The target is a VRR-NUC domain-containing protein, a relative of nucleases: MPNDITERDVERAFAEHGRRLGAEVLKLTSPGNAGVPDRLVLFPDGTHALVELKAPGKRPRPLQQRVFSRLAAQGHPVTVVDSKAGAQLFWARNRWRFGGGGAS
The binder is a nanobody of 116 residues, numbered sequentially along the chain, and its starting sequence is: EVQLVESGGGLVQAGGSLRLSCAASGSISSVNVMGWYRQAPGKQRVVVASIDSRGITEYSNSVKGRFTISRDNAKNTVYLQMNSLKPEDTAVYYCWLVQADLNEYWGQGTQVTVSS

In silico complex, binder last:
């Protein structure tokens, strides 16, 4: 279906919002270690997030779920974003990491 | 244009409770995040809690287990139930909203004072 929202569409929307706010959105790969999250997000306040991007309605595969659960147990939660609205909410929720309050 | 109006602040003794409310009006997207910041005297404004339009919440570590954020989407109103209050919670509490376009809006603030 040429009009369906794909994982690439979610990825593009996610990266565009991050770039506008001044975050670094980096592709995360680890050769030999399957199931790592798709993205490392670096915020200007020195914090970070791990993000998995999926096409609408899709869930992480079983291997990914096991890896994400292990990372979360170690204090490194992974946020799954599977829609353009979810991408918007991710950046809105983290808006506070981009400069102090004072926007009028 | 979005306007935020807070209420429910006041003076309370340590160990007590308060419930803050914030009503949002104007052109509000269905995709948004509402929440609360606070600013203690001489300190920077810091996040307390947030809740998105789907109902997903986040809390700062200093208030986890004591504060509960909730929202009524039909009224575009967010609530902060503050239990087991400590003098360290004394601050001006600001309602905050971020729209899908990432524009943010702030209330005028409501004073919360917790006496020992």
């Amino acid at each position: 279906m040429p009009n369906d929202i794909t994982e690439r569409d979610v990825e593009r929307a996610f990266a565009e919002h991050g770039r506008r706010l001044g975050a670094e959105v980096l592709k995360l790969t680890s050769p030999g270690n399957a199931g790592v999250p798709d993205r490392l997000v670096l915020f200007p306040d020195g914090t970070h997030a791990l993000v998995e991007l999926k096409a609408p309605g899709k869930r992480p595969r079983p291997l990914q779920q096991r890896v994400f659960s292990r990372l979360a147990a170690q204090g490194h939660p992974v946020t799954v974003v599977d829609s353009k609205a979810g991408a918007q909410l991710f950046w809105a929720r983290n808006r506070w990491r981009f400069g102090g309050g004072g926007a009028s | 244009e979005v306007q935020l109006v807070e209420s429910g602040g006041g003076l309370v003794q340590a160990g007590g409770s308060l419930r803050l409310s914030c009503a949002a009006s104007g052109s509000i997207s269905s995709v948004n995040v509402m929440g609360w910041y606070r600013q203690a005297p001489g300190k920077q404004r810091v996040v307390v809690a947030s809740i998105d339009s789907r109902g997903i919440t986040e809390y700062s570590n200093s208030v986890k287990g004591r504060f509960t954020i909730s929202r009524d989407n039909a009224k575009n109103t967010v609530y902060l139930q503050m239990n087991s209050l400590k003098p360290e919670d004394t601050a001006v509490y600001y309602c905050w909203l971020v729209q899908a376009d990432l524009n943010e809006y702030w209330g005028q603030g409501t004073q919360v004072t917790v006496s020992s």

The starting interface covers a largely helical patch of the target that is both greasy and strongly basic. In CDR1, binder Val31 sits against target Leu89, and Val33 against Ala92 and Arg93. In CDR2, Asp52 and Glu58 form salt bridges with target Arg93. In CDR3, Leu102 nestles among target Leu21, Trp91 and Ala92, while Glu104 pairs with Arg95. Framework residues Tyr37 and Val47 rest on target Trp96. All structures here are models, and whether a change helps or hurts binding is likewise a computed prediction that no experiment has checked. Each variant is compared with the template, the best design so far.

**Variant 1: Asn32Gly, Val33Thr and Val98Pro**

This variant combines three replacements, Asn32Gly and Val33Thr in CDR1 and Val98Pro in CDR3, and its predicted binding is far weaker. The template stays as it is. Val33 lies on target Ala92 and Arg93, Val98 on Ala92 and Arg95, and Asn32 only grazes Leu89. The variant has no reliable modelled placement, so its new contacts cannot be read. Polar threonine may suit the greasy contact at 33 less well, but the three effects cannot be separated.

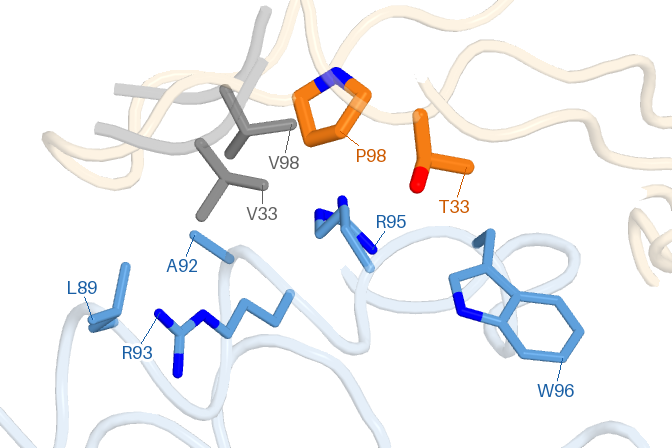
Val33Thr and Val98Pro near target Leu89, Ala92, Arg93, Arg95 and Trp96, with old side chains in gray, new ones in orange and target residues in blue. Only one of the repeated predictions is pictured each time, with dashes for its possible hydrogen bonds; a bond that most other predictions lack is treated as absent in the text.

**Variant 2: Val31Ile**

Val31Ile, in CDR1, leaves predicted binding essentially unchanged, and the template keeps Val31. The valine touches target Leu89; the isoleucine holds no lasting contact. Neighboring Asn32 now rests on Leu89 and Ala92, and Ser50 hydrogen-bonds to Arg93. These new contacts may compensate for the lost one.

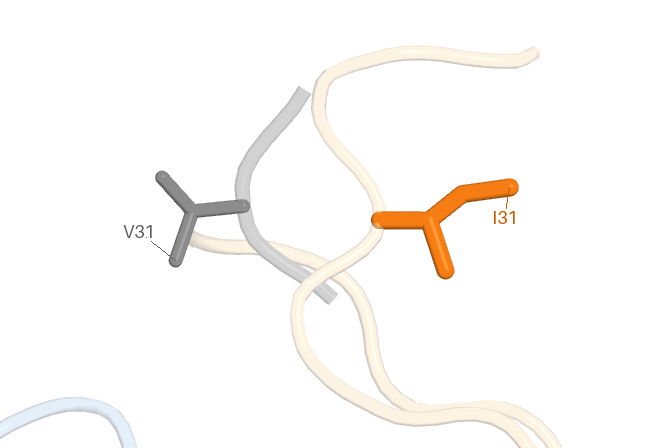
Val31Ile, with the old binder laid onto the new pose; no target residue is close enough to be drawn.

**Variant 3: Val31Pro, Gln99Asp and Leu102Tyr**

With Val31Pro in CDR1 and Gln99Asp and Leu102Tyr in CDR3, the variant is predicted to bind better, and all three replacements enter the template. Pro31 touches target Gln88 as well as Leu89. Tyr102 keeps Leu102's contacts with Leu21, Trp91 and Ala92 and its backbone hydrogen bond to Arg95, then adds packing on His17 and Gln88 and a hydrogen bond to His17. Asp99 makes no lasting contact. A larger side chain that is both aromatic and polar plausibly suits this mixed pocket, though the gain belongs to the trio.

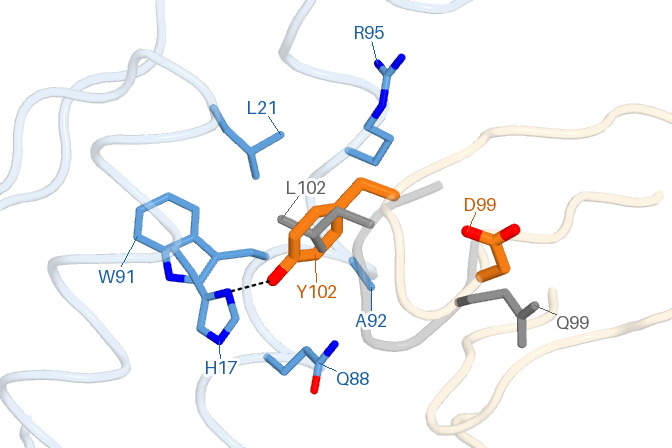
Leu102Tyr and Gln99Asp beside target His17, Leu21, Gln88, Trp91, Ala92 and Arg95.

**Variant 4: Pro31Ile, Asp52Glu and Tyr102Trp**

Pro31Ile, Asp52Glu and Tyr102Trp together are predicted to bind far worse, so none is kept. In the template, Pro31 lies on target Gln88 and Leu89, Asp52 pairs with Arg93, and Tyr102 fills the pocket around His17 and Trp91. The model does not settle on a trustworthy pose for the variant. Tryptophan is bulkier than tyrosine and may not fit, but this variant alone cannot say which replacement does the harm.

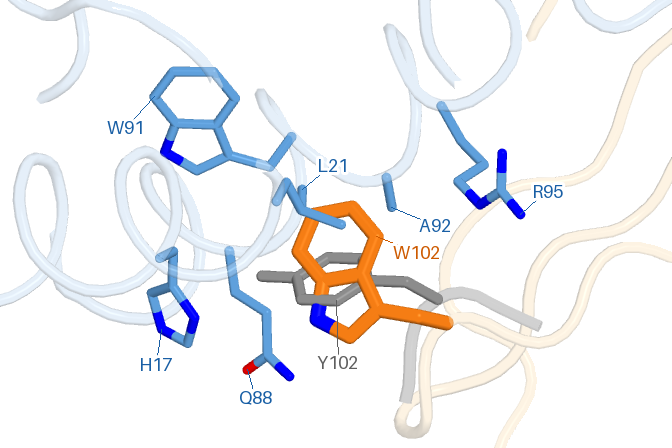
Tyr102Trp, with the variant laid onto the earlier design's pose, near target His17, Leu21, Gln88, Trp91, Ala92 and Arg95.

**Variant 5: Pro31Ile**

Here Pro31Ile stands alone, and predicted binding is again far weaker; Pro31 remains in the template. The proline touches target Gln88 and Leu89, while the isoleucine variant yields no dependable pose. Isoleucine was tolerated at this position when residue 102 was still leucine, so the effect seems to depend on the surrounding sequence. The contacts do not explain why the drop is so large.

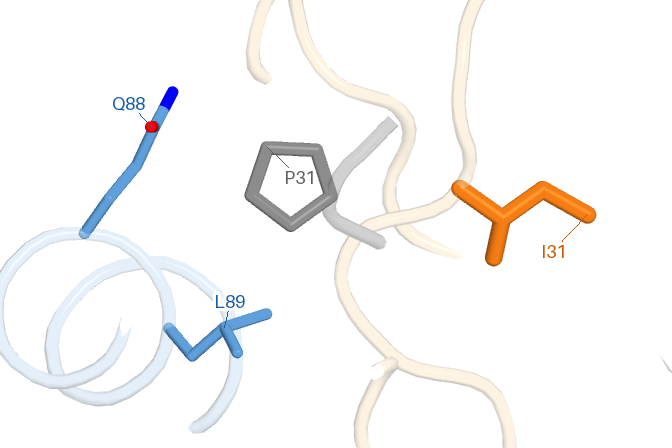
Pro31Ile, with the variant laid onto the earlier design's pose, near target Gln88 and Leu89.

**Variant 6: Glu104Arg**

Glu104Arg, in CDR3, is predicted to bind better and joins the template. Glu104 forms a salt bridge with target Arg95; Arg104 gives that up and places a like charge nearby. In exchange, its side chain packs on Arg95 and Trp96 and hydrogen-bonds to the backbone of Gly100. Binder Arg45, Val47 and Trp106 also come to rest on target Trp96. The wider set of contacts probably outweighs the unfavorable charge.

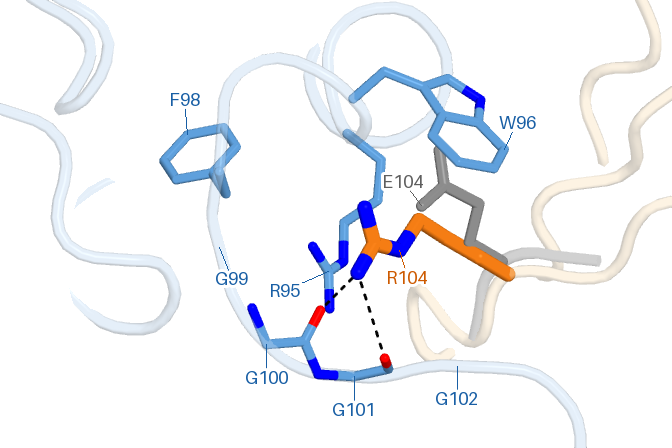
Glu104Arg beside target Arg95, Trp96 and the loop from Phe98 to Gly102.

**Variant 7: Val33Ile**

Predicted binding falls sharply with Val33Ile in CDR1, and the template retains valine. Val33 sits on target Ala92 and Arg93; with isoleucine, no pose can be trusted. The two side chains are equally greasy and differ by one carbon, so a tight fit around this position is a reasonable inference.

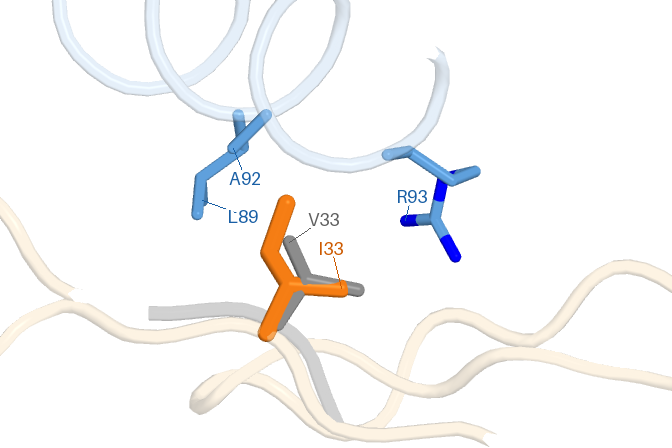
Val33Ile, with the variant laid onto the earlier design's pose, near target Leu89, Ala92 and Arg93.

**Variant 8: Tyr102Val**

Tyr102Val, in CDR3, is predicted to bind worse, though the loss is not among the largest, and Tyr102 stays. Val102 still touches target Leu21 and Trp91 and keeps the backbone hydrogen bond to Arg95. It loses the hydrogen bond to His17 and the packing on His17, Gln88 and Ala92, and Ala100's backbone hydrogen bond to Gln88 also disappears. Valine is probably too small, and lacks the polar group, to cover what tyrosine covers.

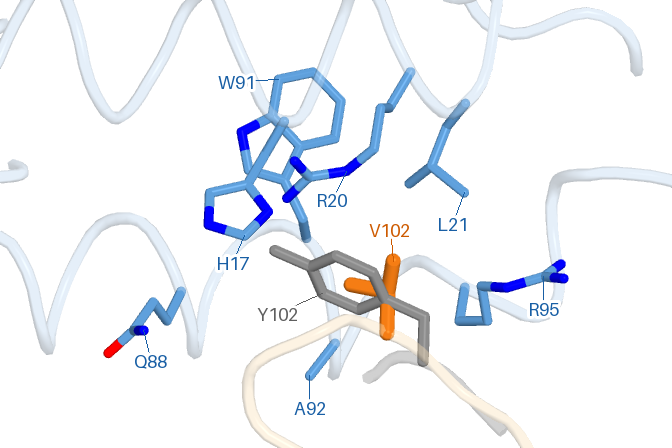
Tyr102Val among target His17, Arg20, Leu21, Gln88, Trp91, Ala92 and Arg95.

**Variant 9: Glu58His, Tyr102Phe and Arg104Glu**

Glu58His in CDR2, with Tyr102Phe and Arg104Glu in CDR3, gives far weaker predicted binding, and the template is unchanged. His58 leaves target Arg93, losing a salt bridge, and moves onto Trp96. Phe102 keeps most of the packing but not the hydrogen bonds to His17 and Arg95. Glu104 regains its salt bridge with Arg95 but loses the contacts with Trp96 and Gly100. Fewer polar links to a basic surface may explain the drop, without showing which replacement matters most.

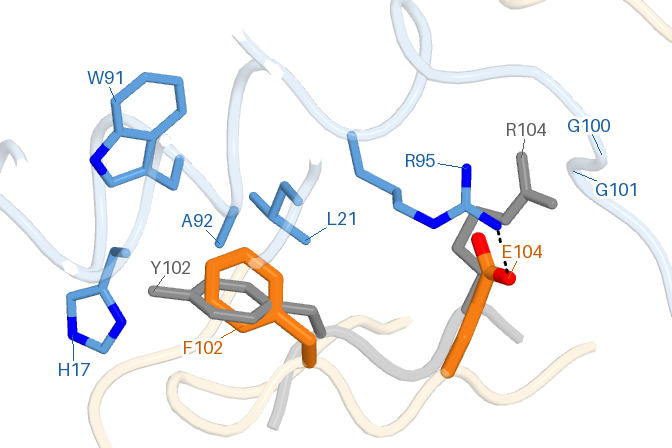
Tyr102Phe and Arg104Glu near target His17, Leu21, Trp91, Ala92, Arg95, Gly100 and Gly101.

**Variant 10: Arg104Tyr**

Arg104Tyr is predicted to bind far worse, and arginine is retained. In the template, Arg104 packs on target Arg95 and Trp96 and hydrogen-bonds to the Gly100 backbone. The tyrosine variant has no pose firm enough to interpret. Tyrosine is aromatic and polar but shorter and more rigid than arginine, so it may fail to reach the same partners.

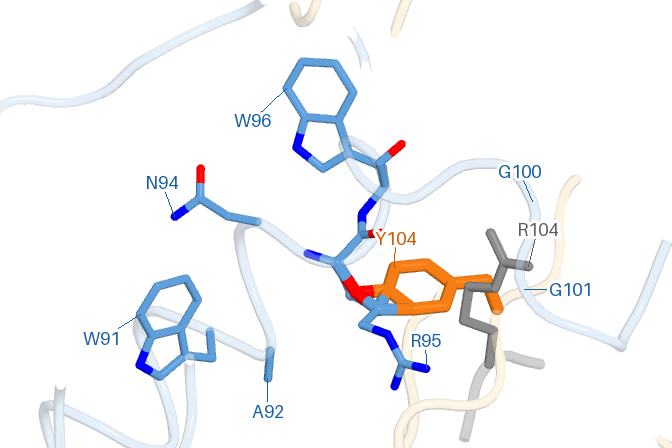
Arg104Tyr near target Trp91, Ala92, Asn94, Arg95, Trp96, Gly100 and Gly101.

**Variant 11: Val33Leu, Tyr102Arg and Arg104Gln**

Val33Leu, Tyr102Arg and Arg104Gln together also bring much weaker predicted binding, and none is carried forward. They replace a snug valine on target Ala92 and Arg93, the tyrosine bonded to His17, and the arginine on Trp96. No reliable placement emerges. Arg102 would add positive charge near the already basic Arg95, a plausible problem, but the three contributions remain tangled.

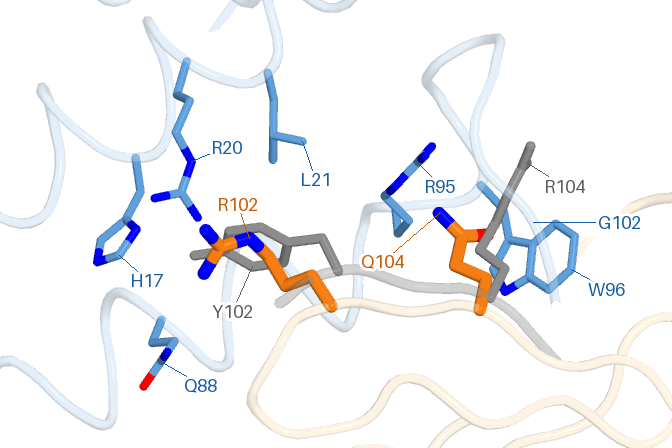
Tyr102Arg and Arg104Gln, with the variant laid onto the earlier design's pose, near target His17, Arg20, Leu21, Gln88, Arg95, Trp96 and Gly102.

**Variant 12: Tyr105Phe**

Tyr105Phe, late in CDR3, makes no real difference to predicted binding, and the template keeps tyrosine. Tyr105 only brushes target Trp96 and Ser104, and Phe105 holds no lasting contact. The hydroxyl group that is removed therefore seems to contribute little.

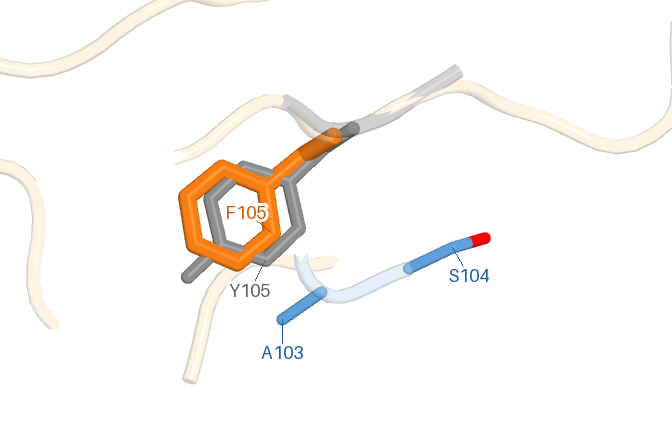
Tyr105Phe near target Ala103 and Ser104.

**Variant 13: Tyr105His**

With Tyr105His, predicted binding is once more about level, and tyrosine stays. His105 trades the faint touches on target Trp96 and Ser104 for packing on Ala103. A contact with so small a side chain probably adds little.

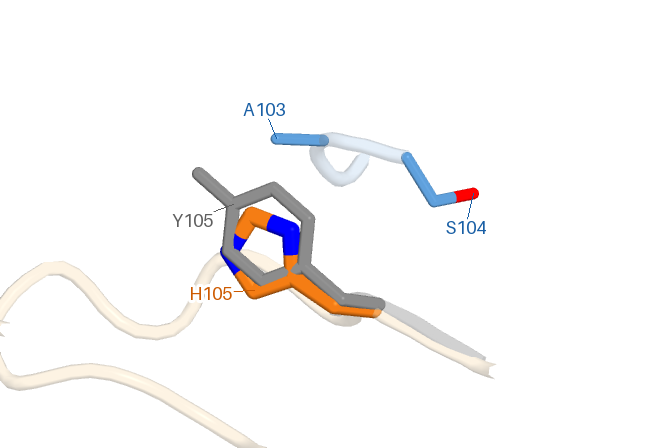
Tyr105His near target Ala103 and Ser104.

**Variant 14: Ala100Val**

Ala100Val, in CDR3, is predicted to bind better and enters the template. Ala100 reaches target Gln88 through a backbone hydrogen bond; Val100 instead packs its side chain on Gln88. Binder Val33 also gains contact with Leu89. The larger greasy side chain likely fills space that alanine leaves open, which may outweigh the lost hydrogen bond.

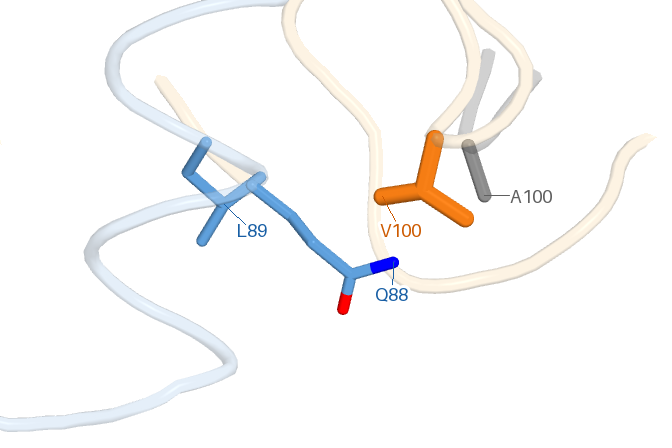
Ala100Val beside target Gln88 and Leu89.

**Variant 15: Val33Pro**

Val33Pro is predicted to bind far worse, so the template holds on to Val33. That valine now touches target Leu89, Ala92 and Arg93, and the proline variant gives no pose worth reading. Proline restricts the backbone, which may disturb CDR1 where it meets the target.

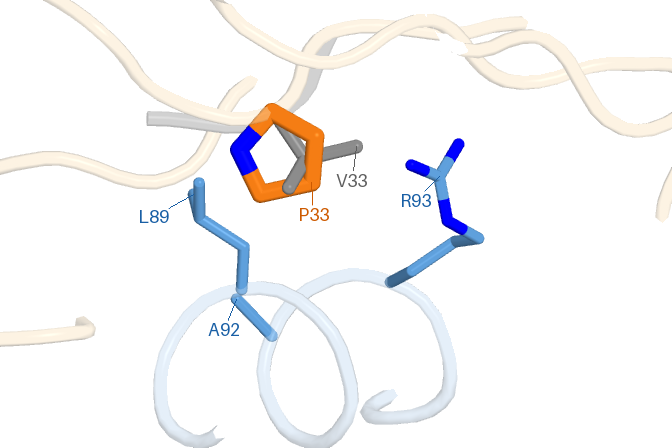
Val33Pro, with the variant laid onto the earlier design's pose, near target Leu89, Ala92 and Arg93.

**Variant 16: Tyr105Pro**

For Tyr105Pro, predicted binding is much weaker, and Tyr105 remains. The tyrosine only grazes target Trp96, so lost side-chain contact is an unlikely cause. The variant's pose is too uncertain to inspect, but proline's rigid backbone may disrupt CDR3, since phenylalanine and histidine are both tolerated here.

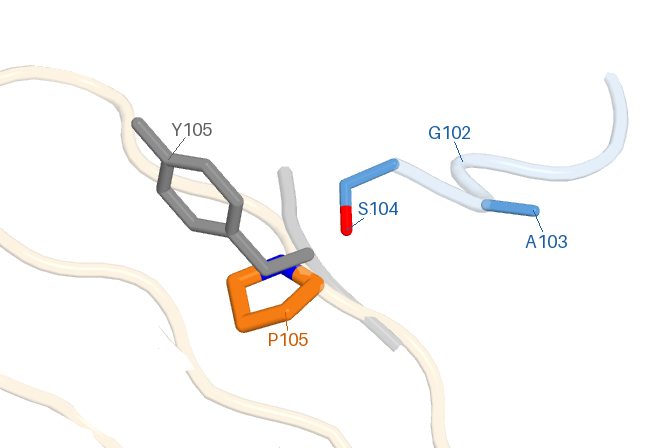
Tyr105Pro near target Gly102, Ala103 and Ser104.

**Variant 17: Glu58Asp, Val100Ala and Arg104Glu**

Glu58Asp, Val100Ala and Arg104Glu in combination are predicted to bind far worse, and the template stands. Asp58 hardly reaches target Arg93, where Glu58 forms a salt bridge. Ala100 returns to its backbone hydrogen bond with Gln88, and Glu104 to its salt bridge with Arg95, giving up Trp96 and Gly100. Binder Val33 loses Leu89, and Arg45 loses Trp96. Aspartate's shorter side chain may account for part of the drop, but the shares cannot be divided.

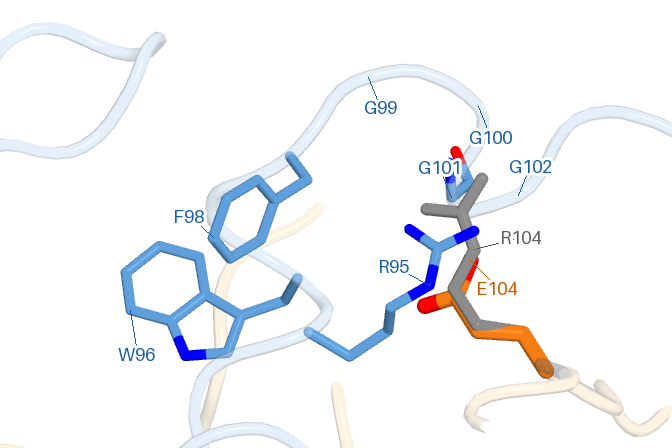
Arg104Glu beside target Arg95, Trp96 and the loop from Phe98 to Gly102.

**The final design**

The best design is the template after variant 14. It carries Val31Pro, Gln99Asp, Ala100Val, Leu102Tyr and Glu104Arg, and its predicted binding is far stronger than that of the starting design: EVQLVESGGGLVQAGGSLRLSCAASGSISSPNVMGWYRQAPGKQRVVVASIDSRGITEYSNSVKGRFTISRDNAKNTVYLQMNSLKPEDTAVYYCWLVDVDYNRYWGQGTQVTVSS

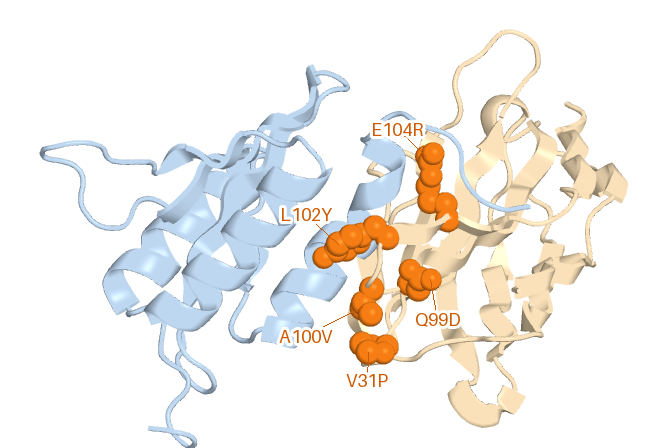
The whole final complex, with the target in pale blue, the binder in pale orange and the side chains that differ from the start as orange spheres.

**What this target wants from a binder**

The predictions favor a binder that combines snug greasy contacts with well-placed polar ones. Position 33 calls for valine: isoleucine and proline each fail alone, and threonine and leucine appear only in combinations that fail. Position 102 favors tyrosine, which packs between target Leu21 and Trp91 and hydrogen-bonds to His17. Valine is worse there by itself, while the evidence against tryptophan, phenylalanine and arginine is blurred by accompanying replacements.

Position 104 favors arginine, which reaches target Trp96 and the Gly100 backbone. It beats glutamate in a direct comparison, despite the nearby Arg95, and tyrosine does badly. At position 100, valine against target Gln88 improves on alanine. Proline at 31 is worth keeping in the current background, where isoleucine fails, although its own share of the earlier gain is unknown, as is that of Asp99.

Acidic side chains at 52 and 58 answer target Arg93. Keeping Asp52 and Glu58 is prudent, but their replacements were only modelled alongside others. Framework residues Tyr37, Arg45, Val47 and Trp106 gather on target Trp96 and were never varied. Position 105 tolerates an aromatic swap but offers little to gain. Above all, the predictions advise against proline at 33 or 105, and against extra bulk at 33, even a single carbon.